The target was the cytotoxic translational repressor of a toxin-antitoxin stability system from a Chloroflexota bacterium.

Target sequence: MPSTLQKKDQLRVSTNIEGTPVCIARDAKPERIIRIYQQWHGPTEAHCDSGRTYYKIRTSKGIVCDIYREDMSQTWHIGQIYS

Starting antibody Fv, with the heavy and light chains each numbered sequentially: VH: EVQLVESGAEVKKPGSSVKVSCMASGGTFSNYYFSWVRQAPGQGLEWMGGIIPISGIANYAQKFQGRVTITADASTSTVYMELSSLRSEDTAVYYCARYNYDEDDYAGDYAMDVWGQGTTVTVSS VL: QSALTQPASLSGSPGQSITISCSGSSSDIFLLAFVSWYQQHPGKAPKLIIYDVSKRPSGVSDRLSGSKSGTTASLTISGLQAEDEADYYCSSYDQNNRAVFGGGTKLTVL

Folding the sequences together gives this model.
């Protein structure tokens, strides 16, 4: 069975007590989140109005990307990478 | 060469608040991570929280959540720590520290490589 | 109690080597990811001496070295000198990206 998207897309995210992302880690390489440009709530799956909370971020390594949390499972994933 | 200059010593009464400043000179400010670390007399180092000035994103130690506010002013290259509801146990030296910022050195971003000389806050009844 | 445990004090003679341990909880695997060590002389601010487990900042003596095995980090000072008498703190980060300091080790050079 090929790997699921969750195995390759899963992300470790640290949040402060208010729930704001402060750090992401991919493959045990943590990067501080130095800017959050946008936050929105939205489904990307058809027929679901709630499921994900999205953040467009810049990291300390200069990466600009979307990250999102699956609201039900509380797992984090990387989305669109812009840089 | 970066230097961190902290505000002067404070004597405070229980129940009041204190706001300590930390001015960075000789380097870039906005993208660096800054933290506050305190040390009570005869005790060890205790991390209180930190901030990234360009975004204002702060993270606090759970022990201080609700009593500490860390802010930054990029126009003056200054980070602030305000501690409210002071008690005698808050008597300590308060240090600001700056983390390295190097896009090529992940681990350096997690080391406090520049420290202020500390601000003594005395809380006495 | 700190999540990073250090011995409260150690002593050594001039010229000897000494090792200061820093043990993390087995339940928090991030605690030793970015171990750093700080030296503090009386009345002075802490000084970074080791970061990323084993790296030395510019200007720090090669007599100071760091290592890690399992959930324990170690700072070794070889060729002990009087100026090494100080307090030493390990530090790392927890799963919420919050810094944690060990309780500190007072090193006496006899």
């Amino acid at each position: 069975m090929p790997s699921t998207l969750q195995k390759k897309d899963q992300l470790r995210v640290s949040t402060n007590i208010e729930g704001t992302p402060v750090c992401i880690a991919r493959d045990a390489k943590p990067e501080r989140i130095i800017r959050i440009y946008q936050q929105w709530h939205g489904p990307t799956e058809a027929h679901c109005d709630s499921g994900r909370t999205y953040y467009k971020i810049r990291t300390s390594k200069g990466i600009v990307c979307d990250i999102y949390r699956e609201d039900m499972s509380q797992t984090w994933h990387i989305g669109q990478i812009y840089s | 060469e970066v230097q961190l200059v902290e505000s002067g010593a404070e004597v405070k009464k229980p129940g009041s608040s204190v706001k300590v400043s930390c001015m960075a000179s000789g380097g870039t400010f906005s993208n660096y991570y800054f933290s506050w670390v305190r040390q009570a007399p005869g005790q060890g180092l205790e991390w209180m929280g930190g901030i990234i000035p360009i975004s204002g994103i702060a993270n606090y130690a759970q022990k201080f959540q609700g009593r500490v506010t860390i802010t930054a002013d990029a126009s003056t290259s200054t980070v602030y720590m305000e501690l409210s509801s002071l008690r005698s146990e808050d008597t300590a030296v308060y240090y600001c520290a700056r983390y390295n910022y190097d896009e090529d050195d992940y681990a350096g971003d997690y080391a406090m490589d520049v420290w202020g000389q500390g601000t003594t806050v005395t809380v006495s009844s | 109690q700190s999540a990073l445990t250090q011995p409260a004090s150690l002593s050594g003679s001039p010229g000897q080597s000494i090792t200061i341990s820093c043990s993390g909880s087995s339940s928090d695997i991030f605690l030793l990811a970015f171990v750093s060590w700080y030296q503090q002389h009386p009345g002075k601010a802490p000084k970074l001496i080791i970061y990323d487990v084993s790296k030395r900042p510019s200007g720090v003596s090669d007599r100071l070295s760091g290592s890690k095995s399992g959930t324990t980090a170690s700072l070794t000072i070889s060729g002990l000198q009087a100026e090494d008498e100080a307090d030493y703190y390990c530090s790392s980060y927890d799963q919420n990206n919050r810094a944690v300091f060990g309780g500190g080790t007072k090193l006496t050079v006899l």

All structures and outcomes here are computed predictions, untested by experiment.

The first candidate carried heavy Y99E in CDR-H3, where the tyrosine only grazed target R32. The calculation favored the swap, and this design became the reference, the running best on which new candidates were built and judged. The glutamate formed a salt bridge with target R32, while heavy I57 and light F30 picked up extra packing. Placing a negative charge beside the arginine probably made better use of the position than a loosely touching ring had.

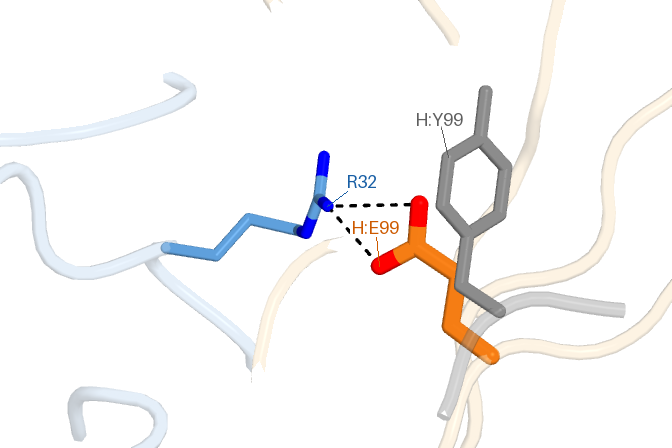
Heavy Y99E beside target R32, with the old side chain in gray, the new one in orange and the target in blue. The close-ups each come from a single predicted structure, whose polar contacts are dashed; the discussion ignores those that don't recur across predictions.

In CDR-L1, light I29F replaced an isoleucine that rested against target R12. The candidate ranked about level with the reference and was not kept. Phenylalanine met the same arginine, and heavy I57 lost touch with target T20. The larger ring found no new partner, which may explain why it added nothing.

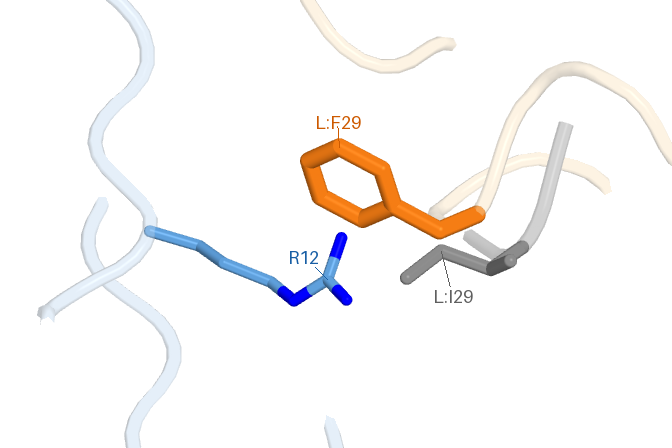
Light I29F beside target R12.

Heavy I57M changed a CDR-H2 isoleucine that lay against target T20, V22 and I36. It scored far below the reference, so the isoleucine stayed. The complex could not be modelled with confidence, leaving no reliable contacts to interpret. A flexible methionine may have suited this largely nonpolar patch less well than a compact, branched side chain.

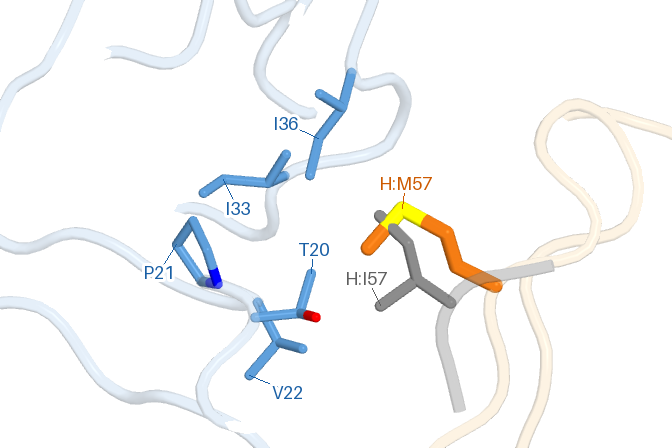
Heavy I57M among target T20, P21, V22, I33 and I36.

The next swap, light F30M, removed a CDR-L1 ring that touched target R12, A25, A28 and P30. The modelled interaction was essentially unchanged, and the reference stood. Methionine still reached target R12 and P30 but gave up the alanines, suggesting that those contacts contributed little.

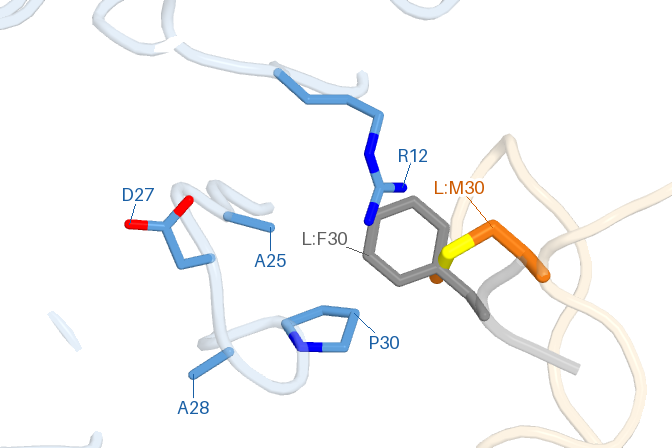
Light F30M with target R12, A25, D27, A28 and P30.

Heavy Y110F took the hydroxyl off a CDR-H3 tyrosine that sat against target P30 and R32. This candidate was expected to be a stronger binder and became the reference, with heavy E99 retained. Phenylalanine kept the same partners, so the contacts alone did not explain the gain. One possibility is that the ring did the useful packing, while the hydroxyl had to shed water without a good hydrogen bond in return.

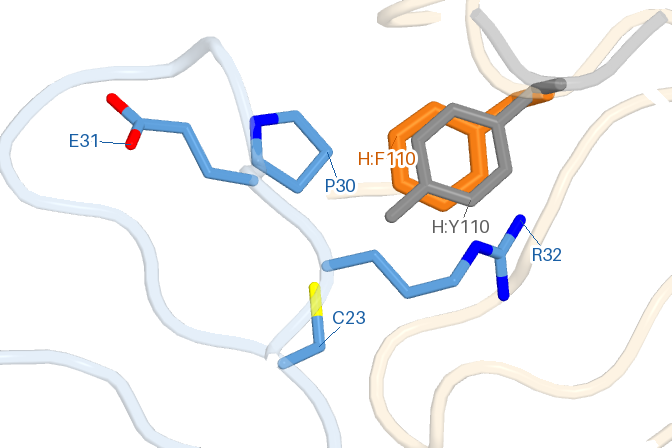
Heavy Y110F with target C23, P30, E31 and R32.

Next door, heavy D109Y put a tyrosine in place of an aspartate that formed a salt bridge with target K61. The design ranked lower and was set aside. Tyrosine leaned on target S60, but the charge pair was gone. Along the same loop, heavy Y101 left target S60, heavy D102 lost its backbone hydrogen bond to target K61, and heavy E103 lost its salt bridge to target R58. A new hydrogen bond from light N97 to target R32 apparently could not offset this loosening of CDR-H3.

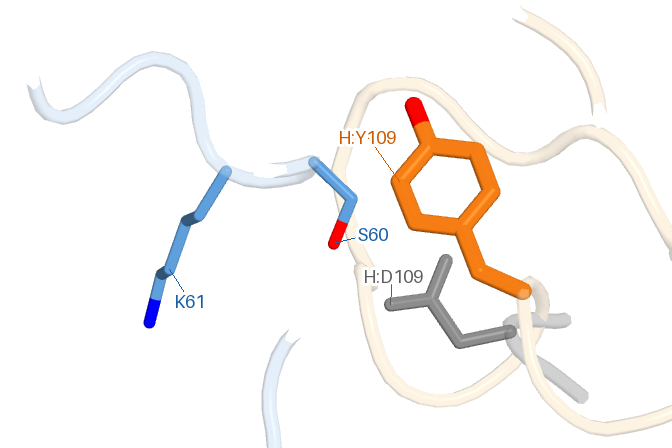
Heavy D109Y beside target S60 and K61.

Heavy F110M exchanged the ring lying on target P30 and R32 for a flexible, sulfur-containing chain. The modelled interaction became much weaker, and phenylalanine was retained. Methionine touched the same residues, and light N97 gained a hydrogen bond to target R32, but heavy D102 and E103 lost contacts around target K61 and G62. Since tyrosine had also been workable here, the position seemed to need a flat ring, which can stack against proline and arginine and may have braced the loop.

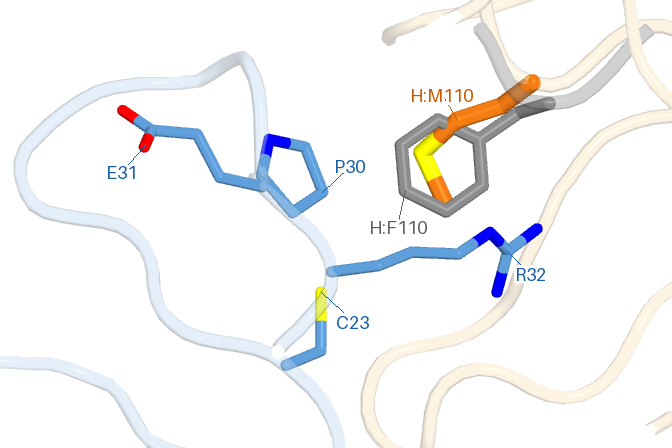
Heavy F110M with target C23, P30, E31 and R32.

In CDR-H2, heavy A58T enlarged a residue that made a backbone hydrogen bond to target N16. The candidate scored above the reference and replaced it, carrying heavy E99 and F110 along. Threonine preserved that bond and added no contact of its own. Elsewhere, target R32 gained hydrogen bonds from the heavy D109 backbone and light N97 but lost its contact with heavy I52, while heavy E103 parted from target R58 and G62. The benefit may have come indirectly, from a small change in how the loops settled, though these mixed changes gave no clear explanation.

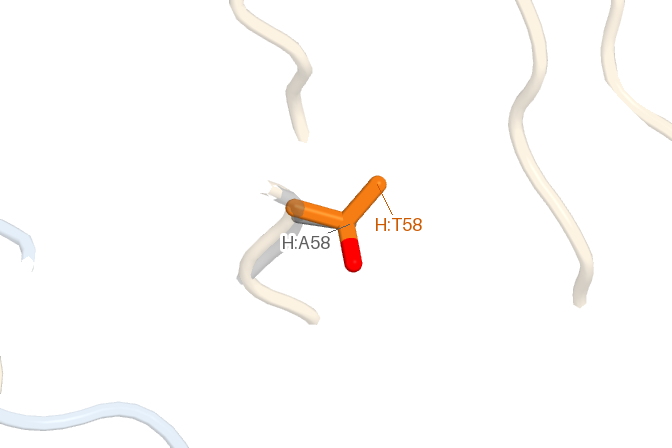
Heavy A58T, with no target residue near enough to be drawn.

Heavy N59A shortened the neighboring asparagine, which nestled against target N16. The calculation strongly disfavored it, and the reference was unchanged. Alanine made no consistent contact with the target, and heavy D102 lost its backbone hydrogen bond to target K61, although light F30 gained packing with target P30. The asparagine probably supplied a close polar fit that a methyl group was too short to reproduce.

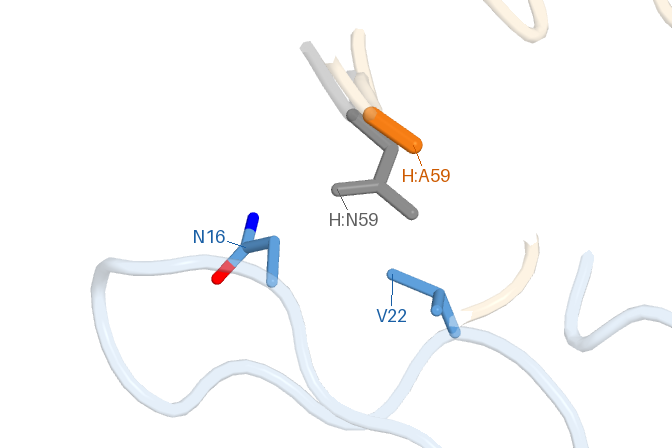
Heavy N59A near target N16 and V22.

Light Y93D introduced a negative charge in CDR-L3, replacing a tyrosine that both pressed against target R32 and hydrogen-bonded to it. This design was expected to be a much weaker binder and was dropped. Aspartate scarcely reached the arginine, which also lost its bond to the heavy D109 backbone, and heavy Y106 came away from target K29 and E31. Opposite charge alone was evidently not enough: this position seemed to depend on the reach and broad surface of tyrosine.

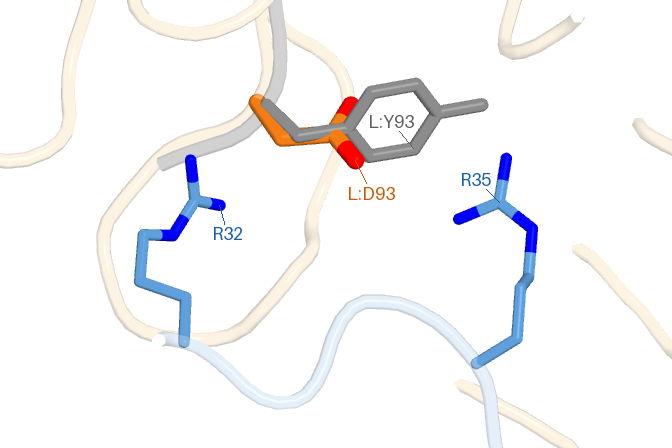
Light Y93D near target R32 and R35, with the old binder laid onto the new pose.

Light F30Y added a hydroxyl to the CDR-L1 ring, whose partner in the current reference was target R12. The calculation had no clear preference, so phenylalanine stayed. Tyrosine kept that contact, and heavy E103 regained its salt bridge to target R58. With methionine also tolerated, this position appeared to accept several bulky side chains.

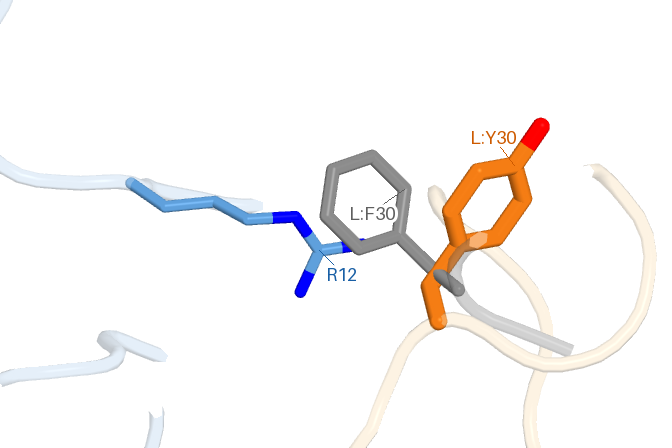
Light F30Y beside target R12.

Heavy E99V substituted a small nonpolar residue for the glutamate paired with target R32. It ranked far lower, and glutamate was kept. Valine only brushed the arginine, and light Y93 lost its hydrogen bond to it as well. Extra packing by heavy I52 and light F30 did not compensate. Both tyrosine and valine had now fared worse than glutamate, pointing to the salt bridge as the likely value of this position.

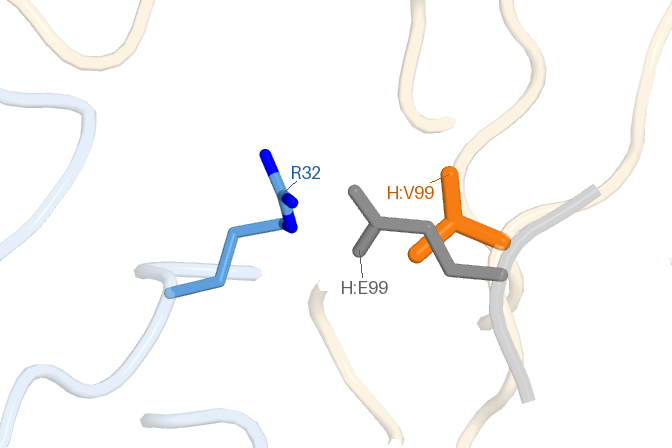
Heavy E99V beside target R32.

Heavy I57M was then tried on the reference containing heavy T58 and F110, where the isoleucine contacted target V22 and I36. The modelled interaction got weaker, and the swap was not adopted. This time methionine could be placed, touching target V22, I33, R35 and I36, while heavy I52 gained contact with target R32. Touching more residues need not mean fitting better. In both backgrounds, the stiffer, branched isoleucine probably matched this surface at a lower cost in flexibility.

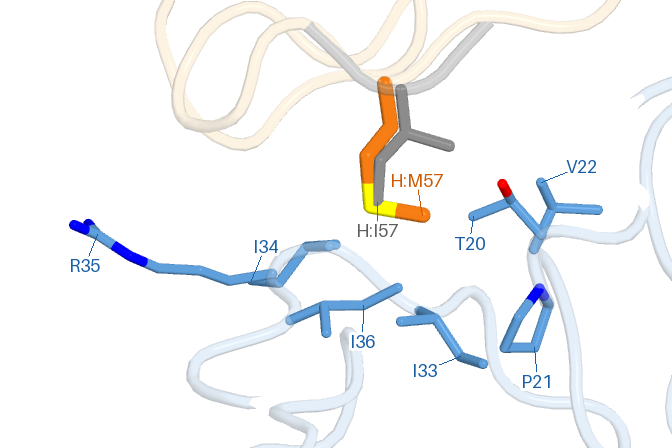
Heavy I57M among target T20, P21, V22 and I33 through I36.

In CDR-H1, heavy Y33G removed a side chain that lay against target R32. The candidate scored well below the reference and was discarded. Glycine had no lasting contact with the target, and the antibody shifted its pose. Heavy D102 and light N97 lost their hydrogen bonds to target K61 and R32, respectively, and heavy Y106 left target K29. Either the missing ring or glycine's extra backbone freedom could have caused this large drop.

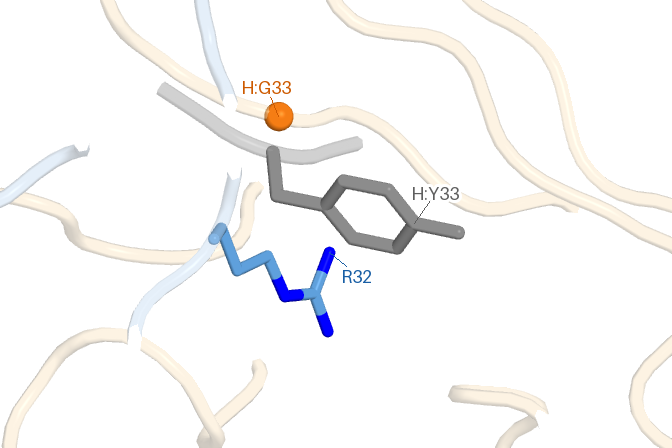
Heavy Y33G beside target R32.

Heavy Y106W enlarged a CDR-H3 ring that spanned target K29, P30, E31 and K61. Predicted binding was about the same, and tyrosine remained. Tryptophan concentrated on target K61, packing against it and making a backbone hydrogen bond, while heavy D102 and D109 lost their backbone bonds to target K61 and R32. The gains and losses seemed to cancel.

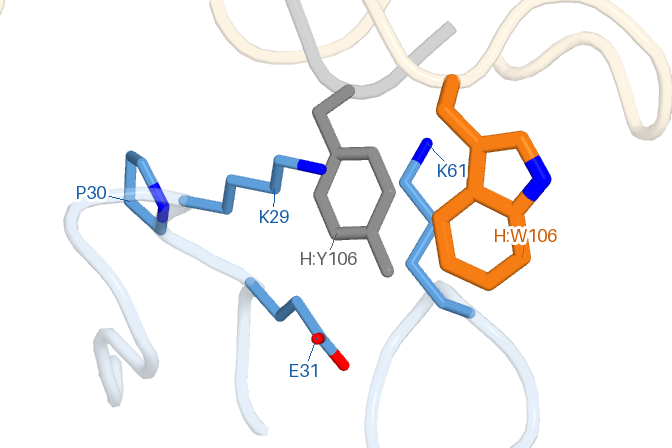
Heavy Y106W with target K29, P30, E31 and K61.

Heavy Y33A trimmed the CDR-H1 tyrosine flanking target R32 to a methyl group. It was heavily disfavored by the calculation, so the reference held. Alanine still touched the arginine, but light Y93 lost its hydrogen bond there, and heavy D102 lost its backbone bond to target K61. Because alanine lacks glycine's unusual flexibility, loss of the large aromatic side chain was the likelier explanation for both results.

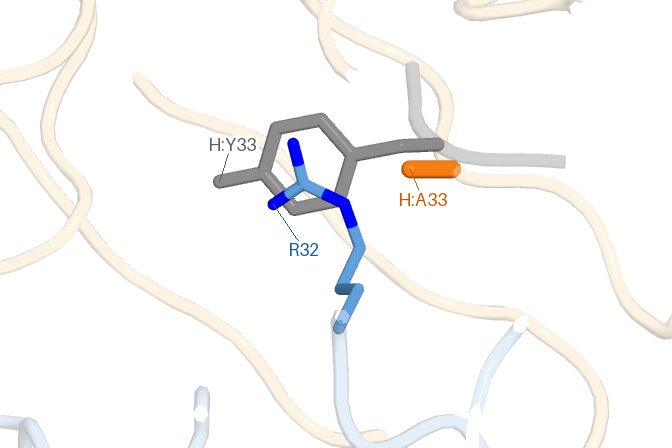
Heavy Y33A beside target R32.

The best design overall combined heavy A58T, Y99E and Y110F with the unchanged light chain. It ranked far higher than the start, and its interface was predicted with moderate confidence.

Final sequence: VH: EVQLVESGAEVKKPGSSVKVSCMASGGTFSNYYFSWVRQAPGQGLEWMGGIIPISGITNYAQKFQGRVTITADASTSTVYMELSSLRSEDTAVYYCARENYDEDDYAGDFAMDVWGQGTTVTVSS VL: QSALTQPASLSGSPGQSITISCSGSSSDIFLLAFVSWYQQHPGKAPKLIIYDVSKRPSGVSDRLSGSKSGTTASLTISGLQAEDEADYYCSSYDQNNRAVFGGGTKLTVL

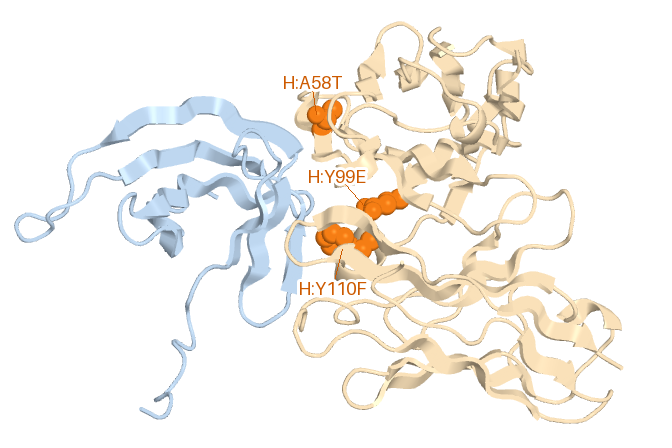
The final complex, with the target in pale blue, the antibody in pale orange and the side chains that differ from the start as orange spheres.

Above all, the predictions favored a binder that surrounded target R32, with glutamate at heavy 99 for a salt bridge, tyrosines at heavy 33 and light 93, and phenylalanine at heavy 110. Around that center, they preferred aspartate at heavy 109 facing target K61, branched isoleucine at heavy 57 against target V22 and I36, and threonine and asparagine at heavy 58 and 59 beside target N16. Light 29, light 30 and heavy 106 tolerated the bulky alternatives tried, without benefit.

The changes to avoid were removing the rings around target R32, even for an acidic residue, giving up the charges at heavy 99 or 109, shortening heavy N59, and putting methionine at heavy 57 or 110. In these models, well-placed charge and matching shape appeared to matter more than simply touching more of the target.